# Antibody variants against a UPF0029 domain protein

The target is a UPF0029 domain-containing protein from Methylotenera sp.: MALDAAKIGDFVEMQTVQLTIDYKQMDYLTRVLAKCNGTIVDKAFKERIDLLVTLPANEVESFLSRFAL

The starting antibody Fv, numbered sequentially along each chain, is: VH: QVHLVQSGSELKKPGASVKVSCKASGYTFTSHNTKWVRQAPGQGLEWMGWIDPKLGEEAYAQGFTGRFVFSLDTSVDTAFLEISSLKTEDTGIYYCATFIVKPGPGPSLEPNEFDVWGRGTLVTVSS VL: QSVLTQPPSASGTPGQSVNISCSGSSSIIRDNEVYWYQQLPGTAPKLLIYRNNKRASGVPDRFSGSKSDTSASLAISGLRSEDEADYYCATLDFDLGEALFGGGTKLTVL

The two are predicted to dock like this:
């Protein structure tokens, strides 16, 4: 298997985002976050779900824009 | 800046089809979903559903799962709504919309959230 | 048919305050985020309030939102003639591919 070498000077700035969602949104959020190359760092299950996620900074607009009407 | 330009008014007979276009500009079209909303004359807003180029998914609200089809042409940043087998009760204004979250200006950095709507396309279905 | 109930009309005089209510079940109001839209005559809707109580970009602070388990409220203080419009509450249900709109409230500024 060939491995791609990372280019010197390439940089992906990561950002941590906190959000609160309804339980019904969890599967949708998971699919969106995966498409944004992000991961869930922490979650707390209350009446709603509090999430802490990390993703590339240039994906934050796309990710957050999907959790409004 | 950011706007959605919808195609012009349509006058159709029952049983015909119509295709409404919604051309996006000023944002990365493939990074956002497009929502569709109907408003019958003198009535309130009705949610129709959405289509998402990033997920490759669409969803239709109850009542819109048969004759209504959302589609995209990402080469020209355009969303489409097609309505087949038109009925007189399909008469109304059809809006496309998207929601955008941007970082806030200045030291607070609070995100700005706003929506963008097309001006609407009037579809009149009359015998 | 709307499962979010709004009064069909409301009125006030310039400078006064008005509240527009939006009623529904707790599974609709409490468990989802509430949004408010303004529709000026002959124009597309515009977002005023998202996530229950946050103002959209460019919306003056005389508009505010609040909610309880079965009701949401849009408060408009310092009424102006340009506030005469239709106002809609909405909730979002991504799993069903639906937002639910209230029936709308026509606000008249006398």
């Amino acid at each position: 298997m060939a491995l791609d070498a990372a280019k010197i000077g390439d940089f992906v700035e990561m950002q941590t985002v906190q959000l609160t969602i309804d339980y019904k949104q969890m599967d949708y959020l998971t699919r969106v976050l995966a498409k944004c190359n992000g991961t869930i760092v922490d979650k707390a299950f209350k009446e709603r779900i509090d999430l802490l996620v990390t993703l590339p900074a240039n994906e934050v607009e796309s990710f957050l824009s999907r959790f409004a009407l | 800046q950011v706007h959605l330009v919808q195609s012009g008014s349509e006058l159709k007979k029952p049983g015909a089809s119509v295709k409404v276009s919604c051309k996006a500009s000023g944002y990365t079209f493939t990074s956002h979903n497009t929502k569709w909303v109907r408003q019958a004359p003198g009535q309130g807003l009705e949610w129709m559903g959405w289509i998402d180029p990033k997920l490759g998914e669409e969803a239709y609200a109850q009542g819109f799962t048969g004759r209504f089809v959302f589609s995209l042409d990402t080469s020209v940043d355009t969303a489409f709504l097609e309505i087949s087998s038109l009925k007189t009760e399909d008469t109304g204004i059809y809006y496309c919309a998207t929601f955008i979250v941007k970082p806030g200006p200045g030291p607070s950095l609070e995100p700005n959230e706003f929506d963008v709507w097309g001006r609407g396309t009037l579809v009149t279905v009359s015998s | 048919q709307s499962v979010l109930t709004q009064p069909p009309s409301a009125s006030g005089t310039p400078g006064q305050s008005v509240n527009i209510s939006c009623s529904g079940s707790s599974s609709i109001i409490r468990d989802n985020e509430v949004y408010w839209y303004q529709q000026l005559p002959g124009t597309a809707p515009k977002l005023l309030i998202y996530r229950n109580n946050k103002r959209a970009s460019g919306v003056p602070d005389r508009f505010s939102g609040s909610k309880s388990d079965t009701s949401a409220s849009l408060a408009i203080s310092g009424l102006r003639s340009e506030d005469e419009a239709d106002y809609y509450c909405a909730t979002l249900d991504f799993d069903l591919g639906e937002a639910l709109f209230g029936g709308g409230t026509k606000l008249t500024v006398l």

Structures and outcomes alike are computed, not measured, with each change in binding reflecting how a structure prediction model scores the variant's interface.

## The target's last residue and neighboring helices

What happens with heavy Lys35Asn/Phe99Met? The variant underperforms the starting design, our first reference, in silico. Heavy Lys35 lies against target Leu69, the last residue of the chain, whereas the shorter asparagine makes no lasting contact. In CDR-H3, methionine keeps the phenylalanine's contact with target Ala68 but loses Ser65. Heavy Trp47 also leaves target Leu69, so looser packing around this tail may be the cost.

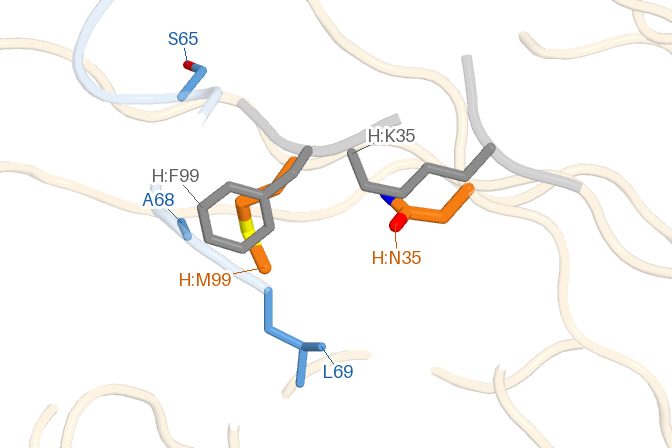
Heavy Lys35Asn/Phe99Met near target Ser65, Ala68 and Leu69, with old side chains gray, new ones orange and target residues blue. The close-ups each come from a single predicted structure, whose polar contacts are dashed; the text follows the consensus of the predictions, so the two can differ.

How does heavy Lys54Asn with light Tyr35Phe/Leu92Ile fare? It is inferior by the score. In the reference, heavy Lys54 of CDR-H2 forms a salt bridge with target Glu59 and rests against Lys35, Cys36 and Arg66, while both light residues touch target Leu69. The replacements remove a charge and a hydroxyl and move a branch point. The variant has no reliable modelled pose, so the cause stays open.

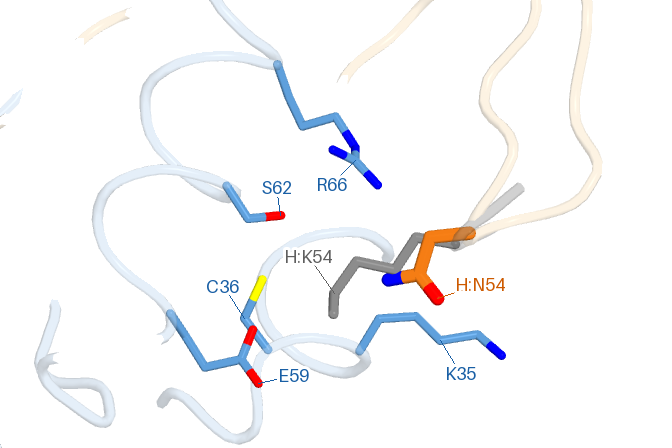
Heavy Lys54Asn with target Lys35, Cys36, Glu59, Ser62 and Arg66.

What about heavy His32Arg with light Tyr35Ser/Phe94Met? The predicted effect is negative. Three rings go at once: heavy His32 hydrogen-bonds to target Glu61 and Ser65, light Tyr35 covers target Ala68 and Leu69, and light Phe94 meets target Gln25 and Tyr28. Lost packing is a plausible explanation, but the new pose is too uncertain to confirm it.

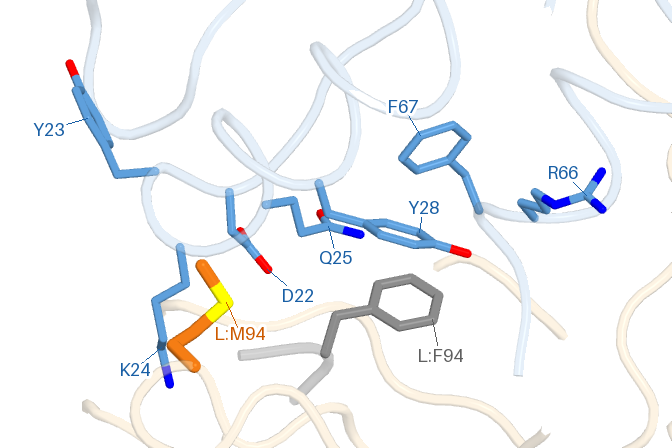
Light Phe94Met laid onto the reference pose, near target Lys24, Gln25 and Tyr28.

## Around target Arg66 and Glu61

Where does heavy Asp52Asn/Lys54Asn with light Ala90Gly lead? It underperforms by a wide margin in silico. The two heavy amides give up the charges that pair with target Arg66 and Glu59, whereas light Ala90 only grazes target Leu69. The salt bridges are the likelier loss, though no dependable pose emerges to show it.

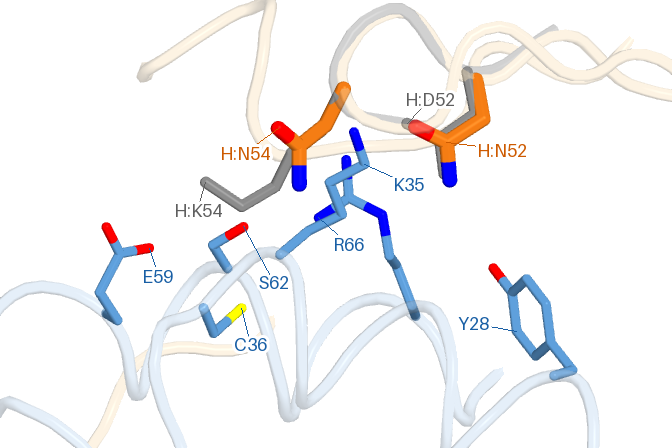
Heavy Asp52Asn/Lys54Asn laid onto the reference pose, near target Tyr28, Glu59 and Arg66.

What comes of heavy His32Tyr/Pro103Val with light Leu92Met? This variant is superior by the score and becomes the reference, with all three replacements carried forward. Heavy Tyr32 trades the histidine's hydrogen bonds for packing against target Ser62 and Ser65. Heavy Val103, where proline had no stable contact, lies against target Glu61 and hydrogen-bonds to it through the backbone, possibly because valine has the amide hydrogen that proline lacks. Light Met92 stays on target Leu69, and heavy Asn33 and Asp52 gain hydrogen bonds to target Tyr28. No single replacement can take the credit.

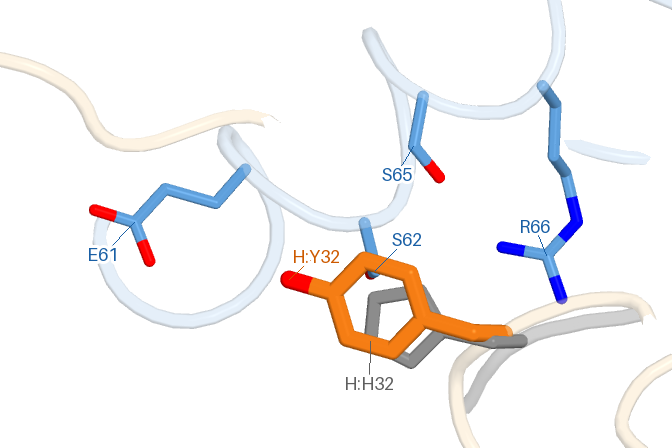
Heavy His32Tyr beside target Glu61, Ser62, Ser65 and Arg66.

How does heavy Ser31Trp/Val103Asn compare? Its predicted effect is negative. Both positions keep their backbone hydrogen bonds, heavy 31 to target Arg66 and heavy 103 to target Glu61. The tryptophan settles on target Ser62 as heavy Tyr32 leaves it, and the polar asparagine loses the valine's packing on target Glu61. Those losses may outweigh several new contacts with target Arg66.

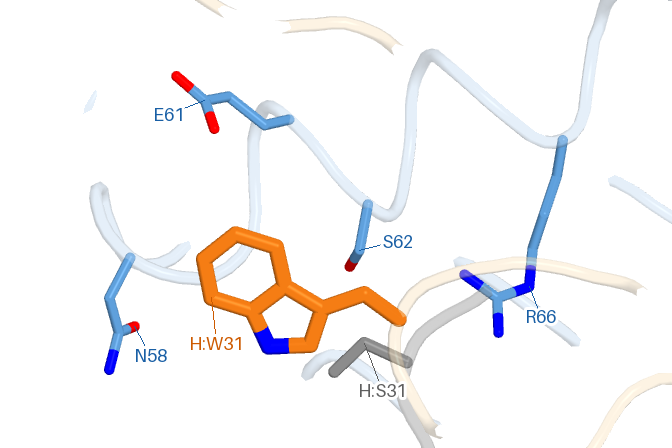
Heavy Ser31Trp near target Asn58, Glu61, Ser62 and Arg66.

What if two acids exchange lengths, in heavy Asp52Glu/Glu57Asp? The result is far inferior by the score. Heavy Glu52 still pairs with target Arg66 but loses the hydrogen bond to Tyr28, from which heavy Asn33 and Trp50 also disengage. The shorter heavy Asp57 no longer reaches target Arg31. Since both charges are preserved, reach and geometry appear to matter here.

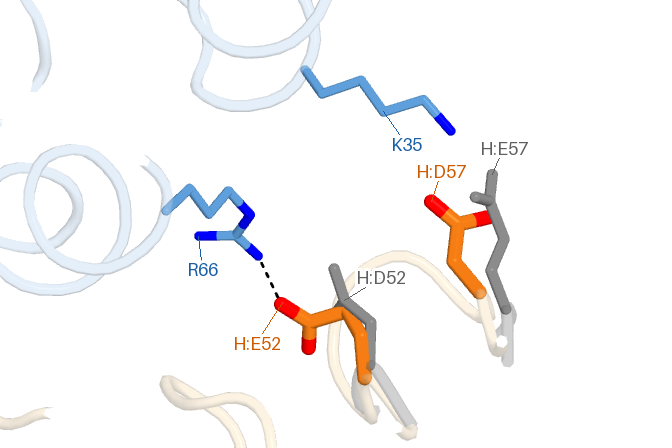
Heavy Asp52Glu/Glu57Asp near target Lys35 and Arg66, with the old binder laid onto the new pose.

And heavy Asp52Leu/Phe99Arg? It underperforms in silico. Leucine touches target Arg66 but can offer neither the salt bridge nor the hydrogen bond to target Tyr28. Heavy Arg99 gives up target Ser65, keeps Ala68, and adds packing and a hydrogen bond to the backbone of Leu69. Every variant so far that replaces heavy Asp52 falls behind, so that loss may mask whatever the arginine contributes.

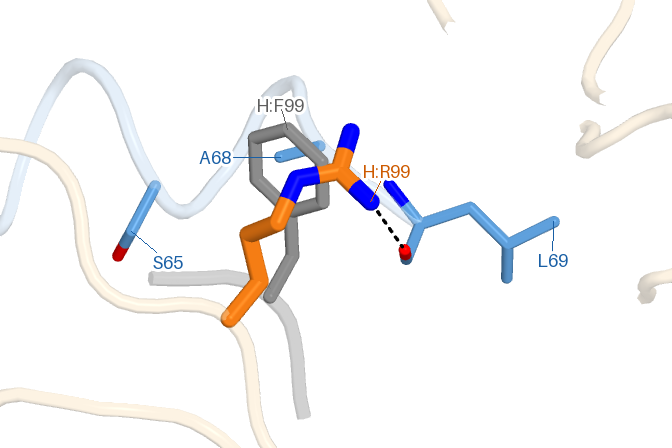
Heavy Phe99Arg beside target Ser65, Ala68 and Leu69.

## The target's helical faces

What do heavy Val101Lys and light Thr91Glu do together? The predicted effect is negative. The compact valine in CDR-H3 sits against target Glu61, Leu64 and Ser65. Lysine retains only Leu64 and forms no salt bridge with the nearby target Glu61, suggesting that fit matters more than charge at this spot. Light 91 hardly meets target Leu69 in either form, but light Glu33 loses its salt bridge to target Arg48.

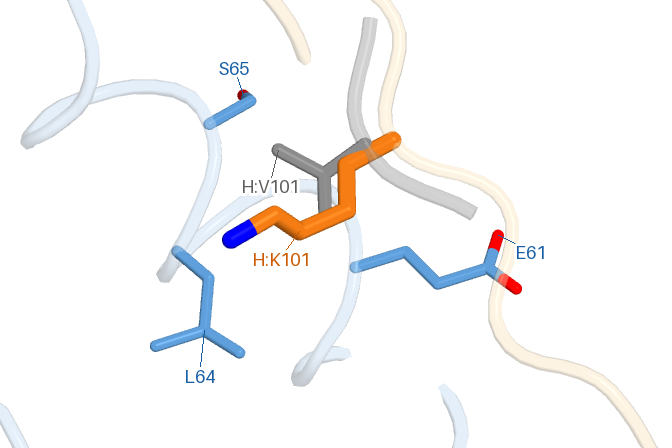
Heavy Val101Lys with target Glu61, Leu64 and Ser65.

How does heavy Asp52Asn/Leu55Ile turn out? It is far inferior by the score. In the reference, heavy Leu55 nestles among target Tyr28, Arg31, Val32 and Lys35, and isoleucine alters that shape. The model cannot place the variant with confidence, but this is the second large drop involving heavy Asp52Asn, which casts suspicion on neutralizing the partner of target Arg66.

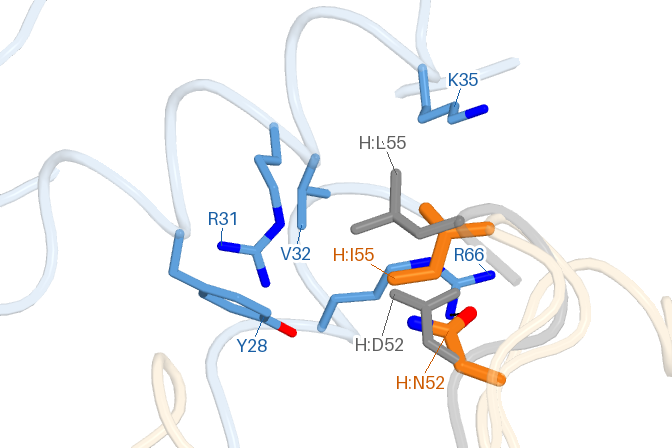
Heavy Asp52Asn/Leu55Ile among target Tyr28, Arg31, Val32, Lys35 and Arg66.

What follows from heavy Ser31Asp with light Gly97Leu? The pair outperforms the reference in silico, and both replacements are carried forward. Heavy Asp31 keeps the backbone hydrogen bond to target Arg66 and adds another, plus packing, at Ser62, although it sits near the like-charged target Glu59. In CDR-L3, leucine puts a hydrophobic side chain on target Tyr28 where glycine made no persistent contact, and light Phe94 returns to that ring. Either site could explain the gain.

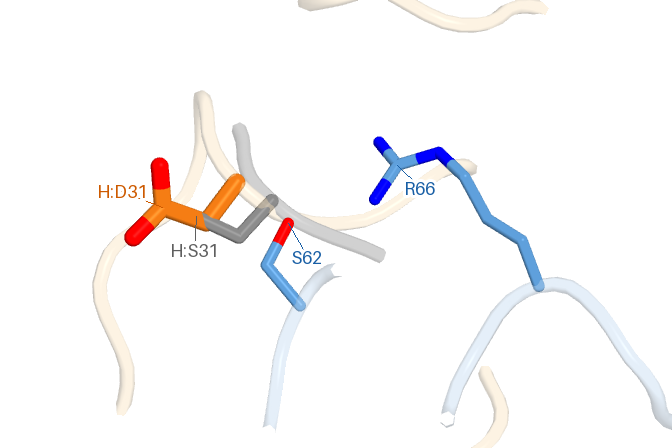
Heavy Ser31Asp beside target Ser62 and Arg66.

## The light-chain loops

What is the effect of light Tyr35Val/Phe94Leu? The variant is inferior by the score. Light Val35 still touches target Leu69 but loses Ala68 and the tyrosine's hydrogen bond to the Leu69 backbone. Light Leu94 moves from target Gln25 and Tyr28 to Asp22 and Arg48. Heavy Lys35 and Trp47 also stop packing against target Leu69, so the tail again looks less well enclosed.

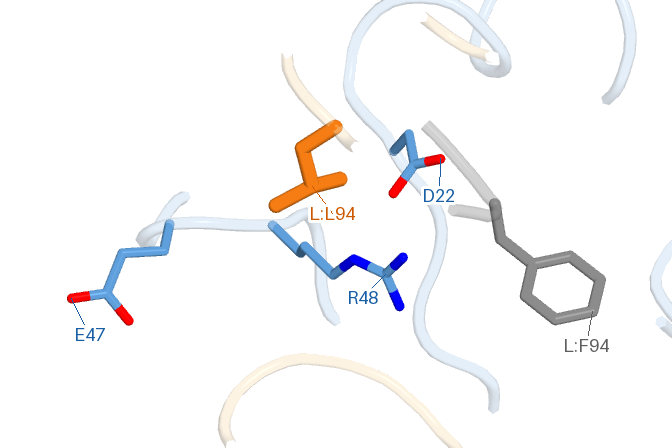
Light Phe94Leu near target Asp22, Glu47 and Arg48, with the old binder laid onto the new pose.

How about light Arg30Gly/Glu33Asp, in CDR-L1? The predicted effect is about neutral, and the reference stands. Light 30 has no regular target contact in either form. Light Asp33 exchanges a hydrogen bond to target Gln25 for a salt bridge to Arg48 and remains near the like-charged Asp22, while light Met92 slips off target Leu69. These changes may roughly cancel.

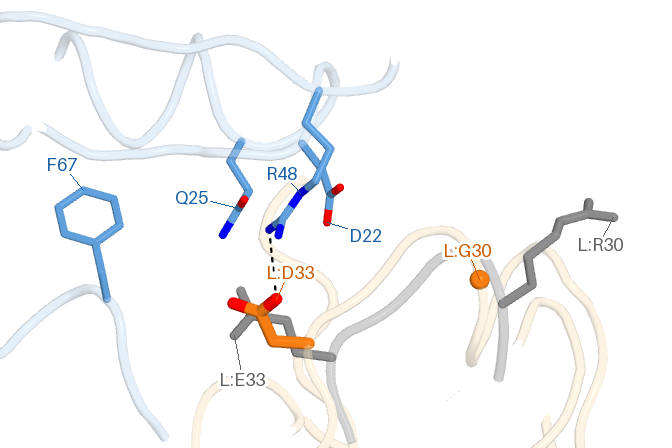
Light Arg30Gly/Glu33Asp with target Asp22, Gln25, Arg48 and Phe67.

## The heavy-chain loops

Where does heavy Tyr32Leu/Phe99Lys land? It is superior by the score and becomes the reference, keeping both replacements. Heavy Leu32 only brushes target Ser65, on which the tyrosine rested, and Arg66. Heavy Lys99 loses target Ser65 but keeps Ala68 and hydrogen-bonds to the Leu69 backbone, a natural partner for a positive group at a chain's end. Heavy Thr30 and Asn33 gain hydrogen bonds to target Arg66, and Asn33 also to Tyr28. Arginine at heavy 99 made a similar tail contact in a variant that underperformed but lacked heavy Asp52, so the lysine's own share remains uncertain.

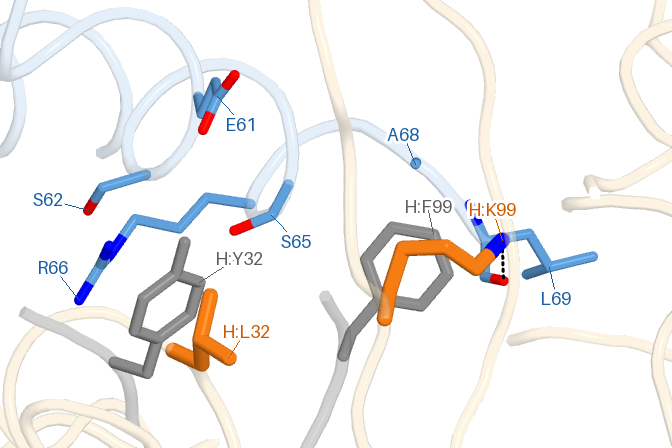
Heavy Tyr32Leu/Phe99Lys near target Ser65, Arg66, Ala68 and Leu69.

What does heavy Asp31His/Leu55Ile/Val101Pro bring? It underperforms in silico. Heavy His31 still touches target Ser62 but loses the backbone hydrogen bond to it. Heavy Ile55 drops target Arg31, and heavy Pro101 leaves target Leu64 and Ser65 for Glu61. Heavy Lys35 also loses its hydrogen bonds to the backbone of target Ala68 and Leu69. The penalty may be spread across these sites.

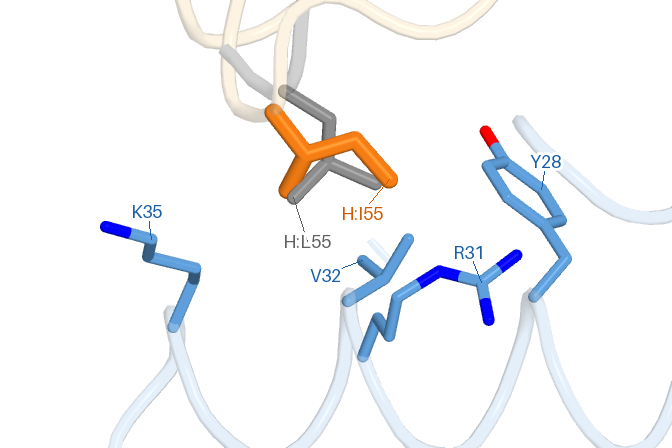
Heavy Leu55Ile against target Tyr28, Arg31, Val32 and Lys35.

## What the target asks of a binder

The best design carries heavy Ser31Asp/His32Leu/Phe99Lys/Pro103Val and light Leu92Met/Gly97Leu. It far outperforms the start in silico, with a confidently modelled interface.

Its sequence is: VH: QVHLVQSGSELKKPGASVKVSCKASGYTFTDLNTKWVRQAPGQGLEWMGWIDPKLGEEAYAQGFTGRFVFSLDTSVDTAFLEISSLKTEDTGIYYCATKIVKVGPGPSLEPNEFDVWGRGTLVTVSS VL: QSVLTQPPSASGTPGQSVNISCSGSSSIIRDNEVYWYQQLPGTAPKLLIYRNNKRASGVPDRFSGSKSDTSASLAISGLRSEDEADYYCATMDFDLLEALFGGGTKLTVL

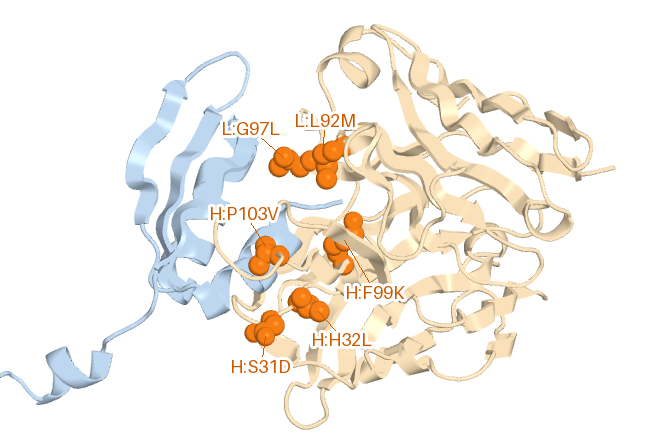
The final complex, with the target pale blue, the binder pale orange and side chains that differ from the start as orange spheres.

The predictions favor a short acid at heavy 52, placed to meet both target Arg66 and Tyr28, with hydrogen bonds from heavy 30, 31 and 33 completing the network. Nearby, they favor a lysine at heavy 54 for target Glu59, the longer glutamate at heavy 57 for target Arg31, and leucine at heavy 55 against the helix bearing target Tyr28 and Val32. Compact valines at heavy 101 and 103 suit the surface from target Glu61 to Ser65.

At target Ala68 and Leu69, the favored arrangement combines lysines at heavy 35 and 99, which bond to the target backbone, with packing from heavy Trp47 and light Tyr35 and Met92. Light Phe94 and Leu97 supply hydrophobic bulk near target Lys24 and Gln25.

The predictions argue most strongly against replacing heavy Asp52. They also discourage changing the length of the CDR-H2 acids, disturbing heavy Val101, and shrinking the aromatics at light 35 and 94. Because every variant combines replacements, these preferences are inferences, and whether any of the designs really binds is unknown.